# Shaping a nanobody against an Hsp70 family protein

The target was an Hsp70 family protein from Rhodobacterales, possibly a single domain of it: MARQSRSLGIDFGTSNSAAGYLVDGQPRLVTMAPGQTTLPSTFFFDFETRRTLIGEGANRALIDGAEGRFMRALKRVLGTSLMHEPRQILNERTTFVAVIARFLAQIKAQAEAQAGAPFDHVLSGRPVVFHGVSDPREAQAQDDLRQCYLAAGFAHVDFMAEPEAAAIASPSVTAVNTSLKEWRACGNRARILSDTIDSR

The starting binder was this nanobody, numbered sequentially along its chain: EVQLVESGGGVVQPGGSLRLSCAASGSILIVLESAWYRQAPGKQRELVALINDNGKTGSADSVKGRFTISRVNAKDTVYLQMNSLRPEDTALYYCYMLIFSFYDARDYWGQGTLVTVSS

Backbone model:
């Protein structure tokens, strides 16, 4: 029997990330912290506690001067060889696939707690790459991000269709793209607020 | 601090060639992607060519077959070989690099080198 899966929309951004899902056909943003619907795309590994903090917790640890490793702009690593090169981070060798997967898994957990239901399917924004040309990194970046979502615990990964492709696509793809567009509009307003925090 | 230094610009006749170069300064650099952009007077800056860290390249349709991007010396120097130059290639050419350092990936831009193609 095919299981009815709930889809979680995720915009994994360079500075901020957001997530949302449908409730009775209407988009609902995931609350990342009290009063906040965006999550800074930041990561902090605390050397003392051996714990990984993300978003506001990572930013706070940096501001407080905790001993650790702060990471930001993880989206920019997608599609590069750095994604798969093992590096020493937690007294063990790991990859940026695994690091980004931890970030995405916390978004997934937050969304599931809020919705009261599992999300085994993600509809992701495509990795945005600045172009006037076809960037050979683009296809690899999408594959890398797919690997990150799978490692984060999603069973099914789809990417938002390009606007032209969405116009040709079936009604079900159009409905998913519409949902993602609606919560991105809400997230854009929240992103403006989070960008102000980033400038600090 | 990372600095990008471009060179190789100048004045050339249509059909001529120029080679632009860009070198990054700094220790412990991981260059994730390099590119050349250009901006003609009154126009928006546009991507000309790029090369990623595994050597794959891309270029704008307007320069395909004429311009070739390449790199050497552990990825800290990038070149743009420009052949069969045309008056519409006249622009200020900027070096761009995406550099990973201290667990942060940042954009770096050169100051630009002027290419003038005139008959």
């Amino acid at each position: 029997m095919a299981r009815q899966s709930r889809s979680l929309g995720i915009d994994f951004g360079t500075s901020n990330s957001a997530a949302g899902y449908l409730v009775d056909g209407q988009p609902r943003l995931v609350t990342m912290a009290p009063g906040q619907t965006t999550l800074p795309s930041t990561f902090f590994f605390d050397f003392e506690t051996r714990r990984t903090l993300i978003g506001e917790g990572a930013n706070r640890a940096l501001i407080d001067g905790a001993e650790g490793r702060f990471m930001r702009a993880l989206k920019r690593v997608l599609g590069t060889s750095l994604m798969h090169e093992p590096r020493q981070i937690l007294n063990e060798r790991t990859t940026f696939v695994a690091v980004i997967a931890r970030f995405l898994a916390q978004i997934k957990a937050q969304a599931e707690a809020q919705a009261g239901a599992p999300f085994d399917h993600v509809l992701s924004g495509r990795p945005v790459v600045f172009h006037g040309v076809s960037d050979p990194r683009e296809a690899q970046a999408q594959d890398d991000l797919r690997q990150c979502y799978l490692a984060a615990g999603f069973a099914h990964v789809d990417f938002m269709a390009e606007p032209e492709a969405a116009a040709i696509a079936s009604p079900s793809v159009t409905a998913v793209n519409t949902s993602l567009k609606e919560w991105r509009a809400c997230g854009n307003r929240a992103r403006i607020l989070s960008d102000t925090i980033d400038s600090r | 601090e990372v600095q990008l230094v471009e060179s190789g610009g100048g004045v050339v006749q249509p059909g001529g060639s120029l080679r632009l170069s860009c070198a990054a300064s700094g220790s412990i650099l991981i260059v994730l992607e390099s590119a050349w952009y250009r901006q003609a007077p009154g126009k928006q800056r546009e991507l000309v060519a790029l090369i990623n860290d595994n050597g794959k390249t891309g270029s704008a349709d307007s320069v395909k077959g004429r311009f070739t991007i390449s790199r050497v010396n552990a990825k800290d120097t990038v070149y743009l070989q420009m052949n069969s130059l045309r008056p519409e290639d006249t622009a200020l050419y900027y070096c761009y690099m995406l550099i990973f350092s201290f667990y942060d990936a940042r954009d770096y831009w050169g100051q630009g080198t002027l290419v003038t193609v005139s008959s």

Every structure and every effect on binding described here was computed, not measured.

## The end of CDR2 and the CDR3 loop

Step 1 changed the binder's Gly58 to Thr and Ser59 to Met, and predicted affinity decreased sharply. Gly58 had only grazed the target's Ser134 and Pro136, and Ser59 its Val133. The variant could not be placed reliably on the target, so its contacts were unknown. The added bulk may have suited this edge of CDR2 poorly. The starting design remained the parent, the design on which further mutations were made.

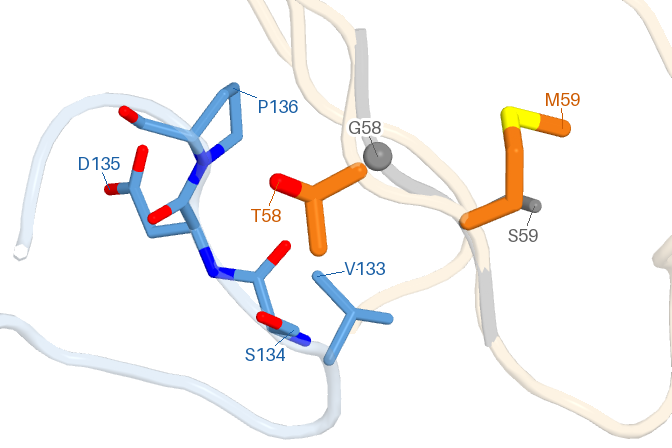
Gly58 to Thr and Ser59 to Met, overlaid on the parent's pose near target Val133 to Pro136, with old side chains gray, new ones orange and target residues blue. The close-ups each come from a single predicted structure, whose polar contacts are dashed; only those that persist from model to model count as bonds in the text.

In step 2, Phe102 to Asp and Asp104 to Asn in CDR3 were computed to be favorable. Position 102 had no stable contact before or after. Asp104 had rested against the target's Arg72, whereas Asn104 hydrogen-bonded to that residue's backbone; the binder's Phe100 meanwhile lost contact with target Val77. An amide can donate a hydrogen bond where a carboxylate cannot, which may have helped, as may replacing an unengaged hydrophobic ring. Both mutations were carried forward.

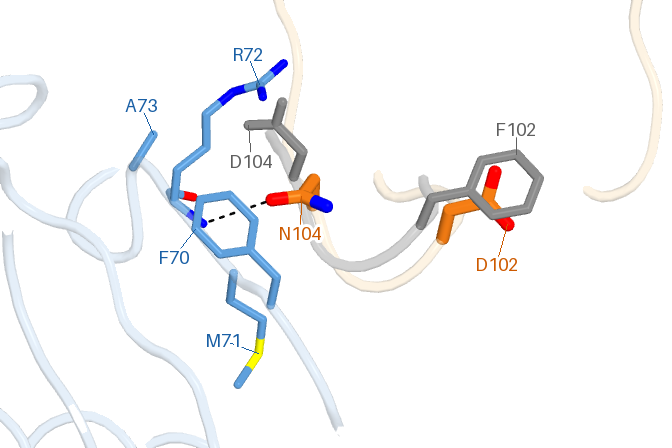
Asp104 to Asn and Phe102 to Asp, with target Phe70, Met71, Arg72 and Ala73.

Step 3 combined Ser59 to Met with Asp107 to Gln. The modelled interaction got much weaker, and the parent was kept. Met59 only brushed the target's Val133 and Ser134. Gln107 still lay against target Arg76, but the salt bridge made by Asp107 was gone. Losing that charge pair was a plausible cause, although Met59 had now appeared in two unfavorable variants.

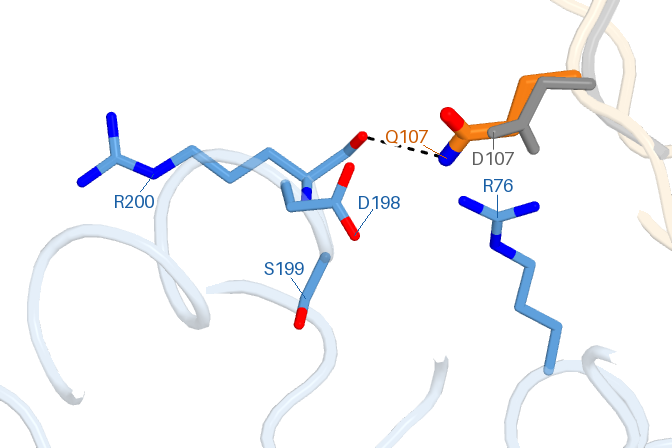
Asp107 to Gln, with target Arg76, Asp198, Ser199 and Arg200.

With Tyr103 to Trp alone, in step 4, the modelled interface improved. The tyrosine had contacted the target's Arg69, Met71 and Ile89 and hydrogen-bonded to the backbone of its Gln88. Tryptophan gave up that bond, kept the packing and also reached target Phe96. Elsewhere, binder Tyr37 gained a hydrogen bond to target His131 and binder Phe100 regained target Val77, while binder Leu47 left target Val133. The advantage over tyrosine could have come from the ring itself or from these wider adjustments. Trp103 entered the parent.

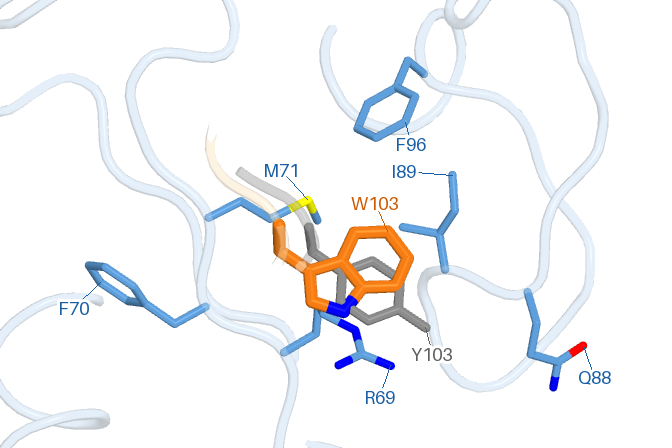
Tyr103 to Trp, with target Arg69, Met71, Gln88, Ile89 and Phe96.

## CDR1 and CDR2 near the target's Ser81

Step 5 introduced Ile30 to Arg, Asn54 to Thr and Lys56 to Gly, and predicted affinity increased. Ile30 had scarcely reached the target's Leu82 and Arg87. Arg30 lay against target Leu82, hydrogen-bonded to Ser81 and formed a salt bridge with Glu85, using both its long aliphatic stem and its charged tip. Thr54 lightly touched target Ser81, and Gly56 surrendered most of the lysine's contact with target Pro136. A backbone hydrogen bond also appeared between binder Trp103 and target Arg72. Arg30 offered the most visible explanation, but this step did not isolate it. All three mutations were retained.

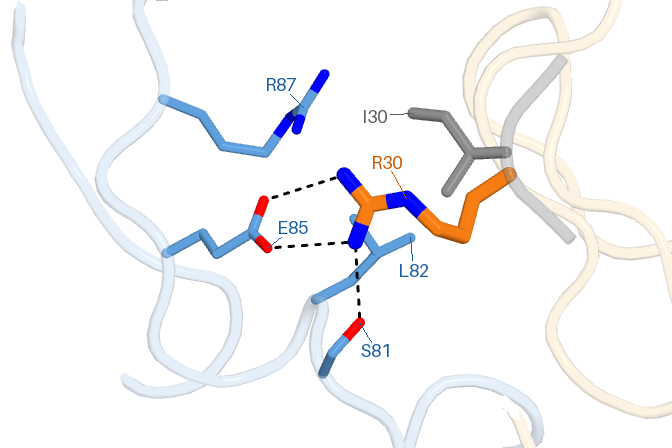
Ile30 to Arg, with target Ser81, Leu82, Glu85 and Arg87.

## Around the target's Arg72, Arg76 and Val133

Step 6 made Leu50 to Ile, Asn52 to Thr and Ala105 to Pro, leaving predicted affinity essentially unchanged. Position 50 exchanged the target's Asp135 for its Phe130 and Pro136, and Thr52 settled more closely against its Pro136 and Arg137. Pro105 kept the alanine's contact with target Arg76 and added Ala73. The hydrogen bond to the backbone of target Arg72 passed from binder Trp103 to Asn104. The extra packing brought no net benefit, and the parent stayed.

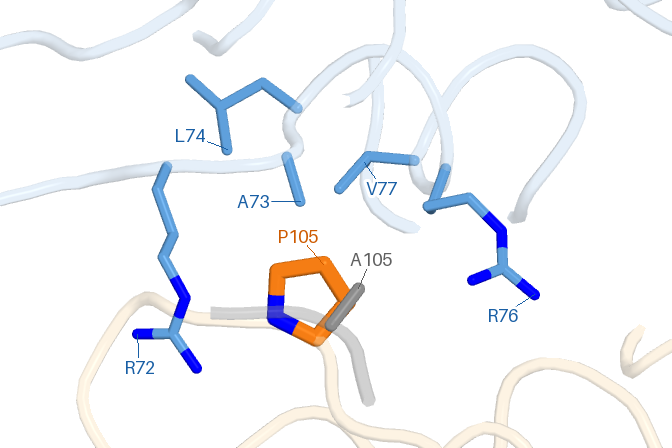
Ala105 to Pro, with target Arg72, Ala73, Leu74, Arg76 and Val77.

In step 7, Ser59 to Arg, Leu98 to Arg and Arg106 to His were computed to be strongly unfavorable. Leu98 had provided an uncharged surface against the target's Arg76. Arg98 still touched it, but brought a positive charge close to both target Arg76 and Arg137, so repulsion was a reasonable inference. Arg59 remained marginal beside target Val133, and His106 had no lasting contact. None of the three was adopted.

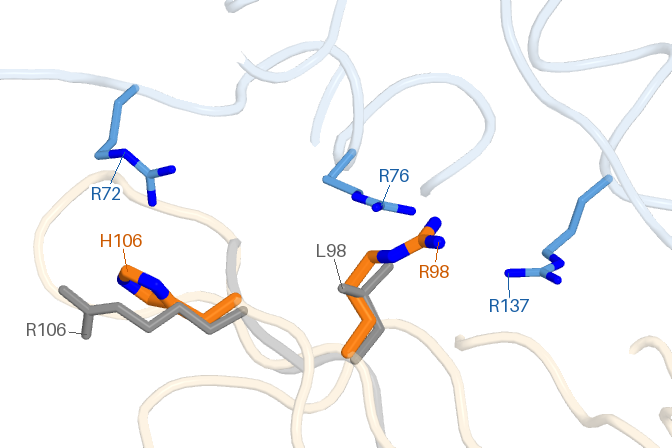
Leu98 to Arg and Arg106 to His, with target Arg72, Arg76 and Arg137.

Step 8 paired Gly58 to Ala with Arg106 to Asp, and the modelled interaction stayed about as strong. Ala58, like the glycine, only skimmed the target loop around Val133. Asp106 formed a new salt bridge with target Arg72, but binder Glu33 lost its bridge to target Arg137, and Asn104 again replaced Trp103 as the binder's link to the Arg72 backbone. Gains and losses may have cancelled. The parent was unchanged.

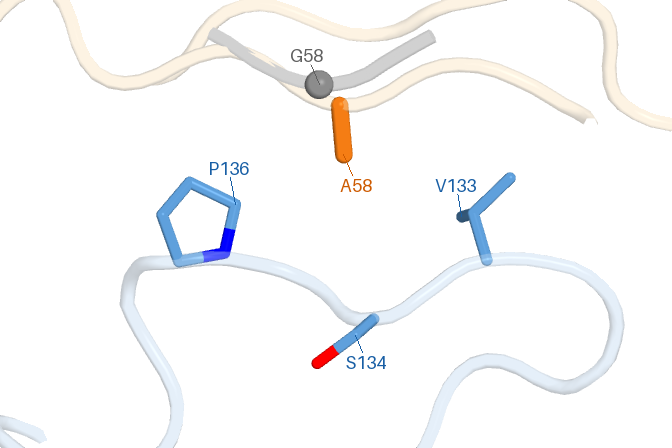
Gly58 to Ala, with target Val133, Ser134 and Pro136.

After Ser59 to Trp and Ala105 to Asn in step 9, the modelled interface deteriorated. Even tryptophan made only glancing contacts from position 59. Asn105 traded the alanine's packing against target Arg76 for a hydrogen bond to the backbone of target Ala73. The binder's Trp103 and Asn104 both lost contacts with target Arg72, and a new salt bridge from binder Asp102 to target Arg69 apparently did not compensate. Both mutations were discarded.

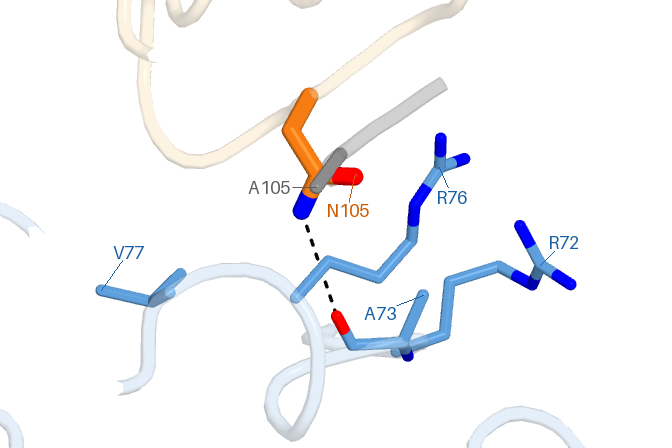
Ala105 to Asn, with target Arg72, Ala73, Arg76 and Val77.

Step 10 combined Gly58 to Ala with Trp103 to Gly, and the modelled interaction got stronger. Ala58 remained peripheral. Gly103 kept the backbone hydrogen bond to target Arg72 but shed all the indole's packing against the target's Arg69, Met71, Arg87, Ile89 and Phe96. Nearby, binder Phe100 reached target Leu74, and binder Asn104 gained a hydrogen bond to target Arg72.

The contacts did not readily explain why tryptophan outdid tyrosine and yet proved dispensable. Perhaps both replacements helped the surrounding loop settle, glycine through its flexibility. Ala58 had brought no evident gain in step 8, but it was not alone there either, so neither mutation could take sole credit. Both passed into the parent.

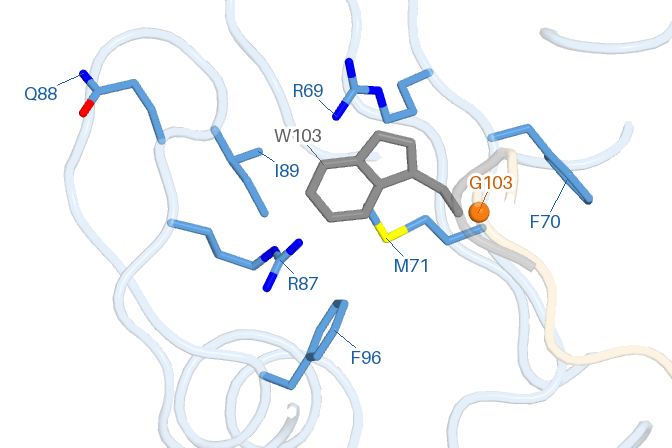
Trp103 to Gly, with target Arg69, Met71, Arg87, Ile89 and Phe96.

## CDR1 between the target's Glu85 and Arg137

Step 11 changed only Arg30 to Asn, and predicted affinity decreased steeply. The shorter, neutral side chain still touched the target's Leu82 but made neither the salt bridge to its Glu85 nor the hydrogen bond to its Ser81. The binder's Leu47 and Leu50 also lost packing. This single mutation supported the idea that arginine's reach and charge mattered here, and Arg30 stayed.

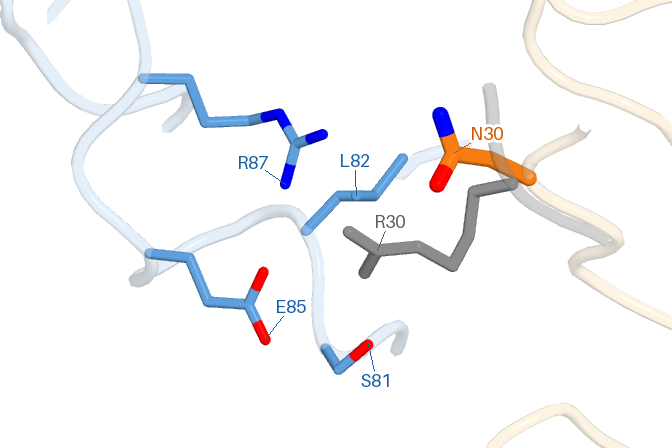
Arg30 to Asn, with target Ser81, Leu82, Glu85 and Arg87.

Step 12, Glu33 to Lys, was computed to be highly unfavorable. Glu33 had formed a salt bridge with the target's Arg137 while sitting near the like charge of its Asp135. Lysine paired with Asp135 instead, but the bridge to Arg137 vanished, and the binder's Tyr37, Leu47 and Leu50 all lost contacts with target His131. The two salt bridges thus appeared not to be interchangeable, and the parent kept its glutamate.

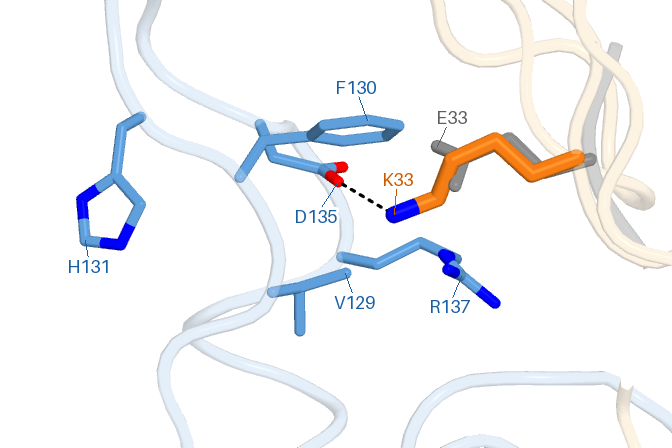
Glu33 to Lys, with target Phe130, His131, Asp135 and Arg137.

In step 13, Leu32 to Trp made the modelled interaction far weaker. Leu32 had nestled against the target's Thr80 and Leu82, whereas no dependable binding geometry emerged for the variant. The indole may have been too large for that space, though there were no new contacts to confirm it. Leucine was retained.

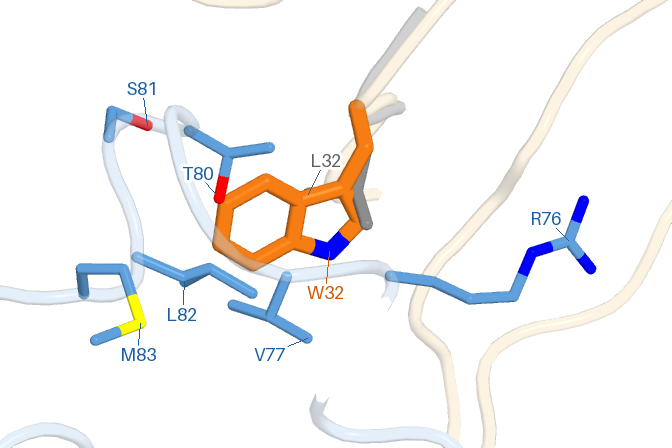
Leu32 to Trp, overlaid on the parent's pose near target Val77, Thr80, Ser81 and Leu82.

## Polar contacts across the three loops

Step 14 brought Arg30 to Thr, Glu33 to Gln and Ala105 to Pro, and the modelled interface deteriorated greatly. Thr30 hardly reached the target, and Gln33 hydrogen-bonded to target Asp135 while merely resting against Arg137, so both CDR1 salt bridges were lost. Pro105, lacking a backbone NH, did not keep the backbone hydrogen bond that Ala105 made to target Arg76 in this parent. Binder Gly103 also lost its bond to target Arg72. Any of these losses could have contributed, and the variant was dropped.

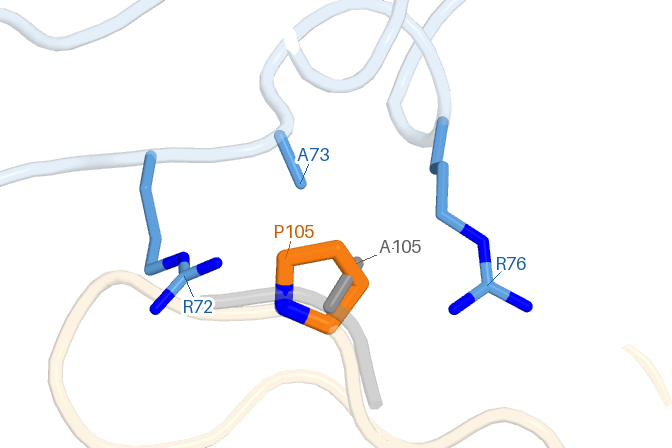
Ala105 to Pro, with target Arg72, Ala73 and Arg76.

With Arg30 to Gln, Gly103 to Lys and Asn104 to Met in step 15, predicted affinity decreased markedly. The variant's placement was too uncertain to read contacts from it. On chemical grounds, Gln30 could not form a salt bridge with target Glu85, Met104 lacked the amide suited to target Arg72, and Lys103 added positive charge to an arginine-rich region. The parent stood.

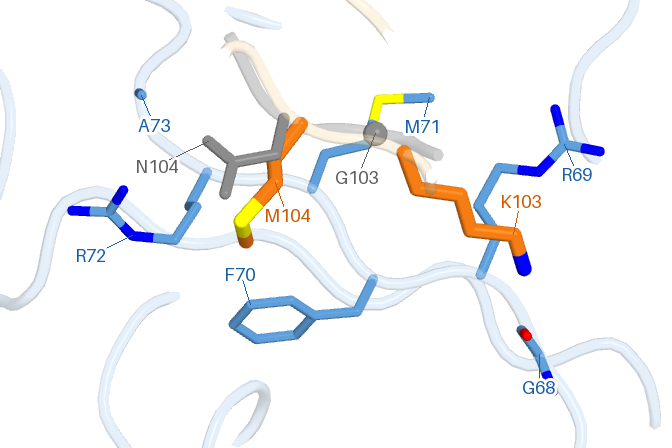
Asn104 to Met and Gly103 to Lys, overlaid on the parent's pose along target residues Gly68 through Ala73.

Step 16 changed Glu33 to Ser and Asp53 to Thr, and the modelled interaction got much weaker. In the parent, Glu33 paired with target Arg137, while Asp53 lay against target Thr80 and Ser81 and hydrogen-bonded to both the backbone and side chain of that serine. No trustworthy complex was obtained for the variant. Removing the two carboxylates probably cost polar anchors, though their shares could not be separated. Neither mutation was kept.

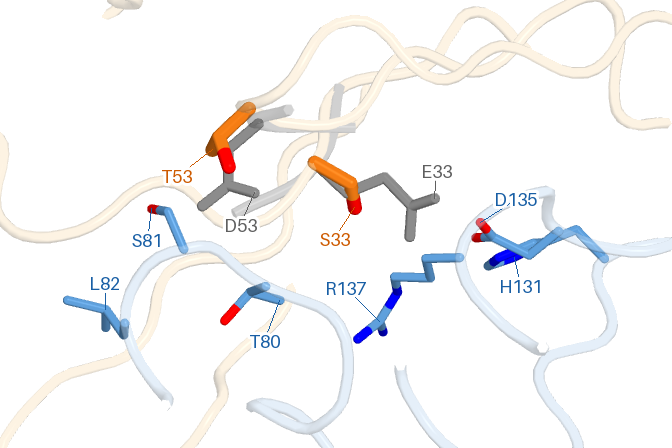
Glu33 to Ser and Asp53 to Thr, overlaid on the parent's pose near target Thr80, Ser81, Asp135 and Arg137.

In step 17, Asn52 to Arg and Asp107 to Glu were computed to be very unfavorable. Glu107 preserved the salt bridge with target Arg76. Arg52, however, pressed against the like-charged target Arg137, which the asparagine had only grazed. As in step 12, the binder's Tyr37, Leu47 and Leu50 lost contacts with target His131. Repulsion seemed the likelier cause, although the longer acid at 107 could not be cleared. The parent was retained.

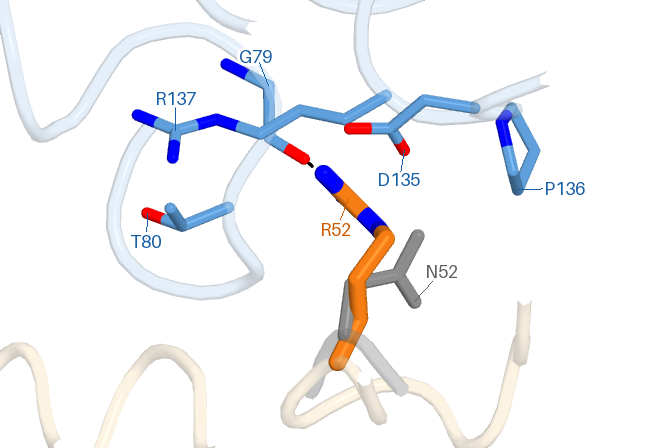
Asn52 to Arg, with target Thr80, Asp135, Pro136 and Arg137.

Step 18 paired Arg30 to Glu with Asp107 to Glu, and predicted affinity decreased by a wide margin. The variant had no reliable orientation on the target. In the parent's geometry, Glu30 would have faced target Glu85, presumably turning attraction into repulsion, but Glu107 again could have shared the blame. These mutations were also set aside.

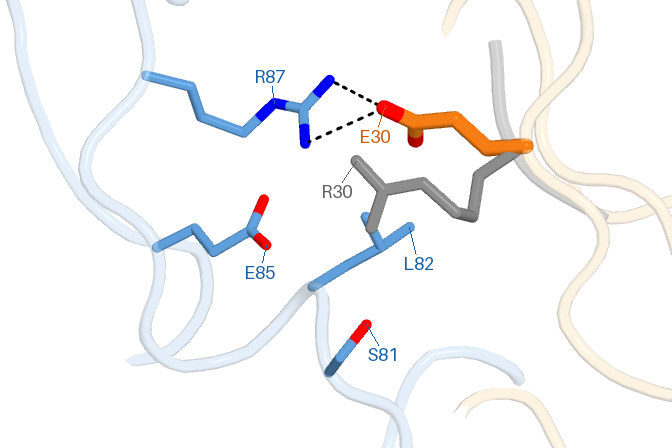
Arg30 to Glu, with target Ser81, Leu82, Glu85 and Arg87.

## The whole interface

The best design was the parent established in step 10, whose predicted affinity was far above that of the start and whose interface was modelled with confidence. It carried Ile30 to Arg, Asn54 to Thr, Lys56 to Gly, Gly58 to Ala, Phe102 to Asp, Tyr103 to Gly and Asp104 to Asn.

Its sequence was: EVQLVESGGGVVQPGGSLRLSCAASGSILRVLESAWYRQAPGKQRELVALINDTGGTASADSVKGRFTISRVNAKDTVYLQMNSLRPEDTALYYCYMLIFSDGNARDYWGQGTLVTVSS

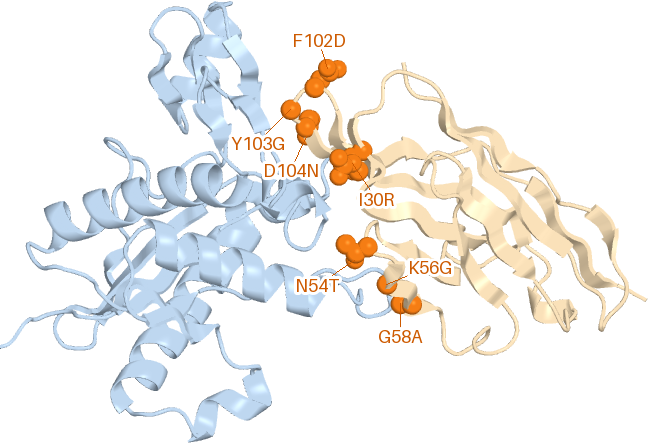
The final complex, with the target pale blue, the binder pale orange and side chains that differ from the start as orange spheres.

The predictions favored a binder whose charges matched the target site by site. The clearest evidence, from single mutations, lay in CDR1: a long, positive Arg30 for target Glu85 and Ser81, a moderately sized hydrophobic Leu32 for target Thr80 and Leu82, and an acidic Glu33 for target Arg137. Combined mutations suggested keeping the short acids Asp53, against target Ser81, and Asp107, against target Arg76.

In CDR3, the favored arrangement placed a flexible Gly103, a polar Asn104 and a small Ala105 where they hydrogen-bonded to the target's Arg72 and Arg76. The binder's Leu98 and Phe100 supplied nonpolar packing, the latter against target Leu74, Val77, Leu82 and Phe96, while binder Tyr37, Leu47 and Leu50 gathered around target His131. None of these supporting residues was tested alone.

The predictions disfavored shortening or reversing the charge of Arg30, a bulky ring at binder position 32, and positive charge at binder positions 33, 52 or 98, near the target's Arg137 and Arg76. Every variant that enlarged binder Ser59 also fared poorly, although always in the company of other mutations.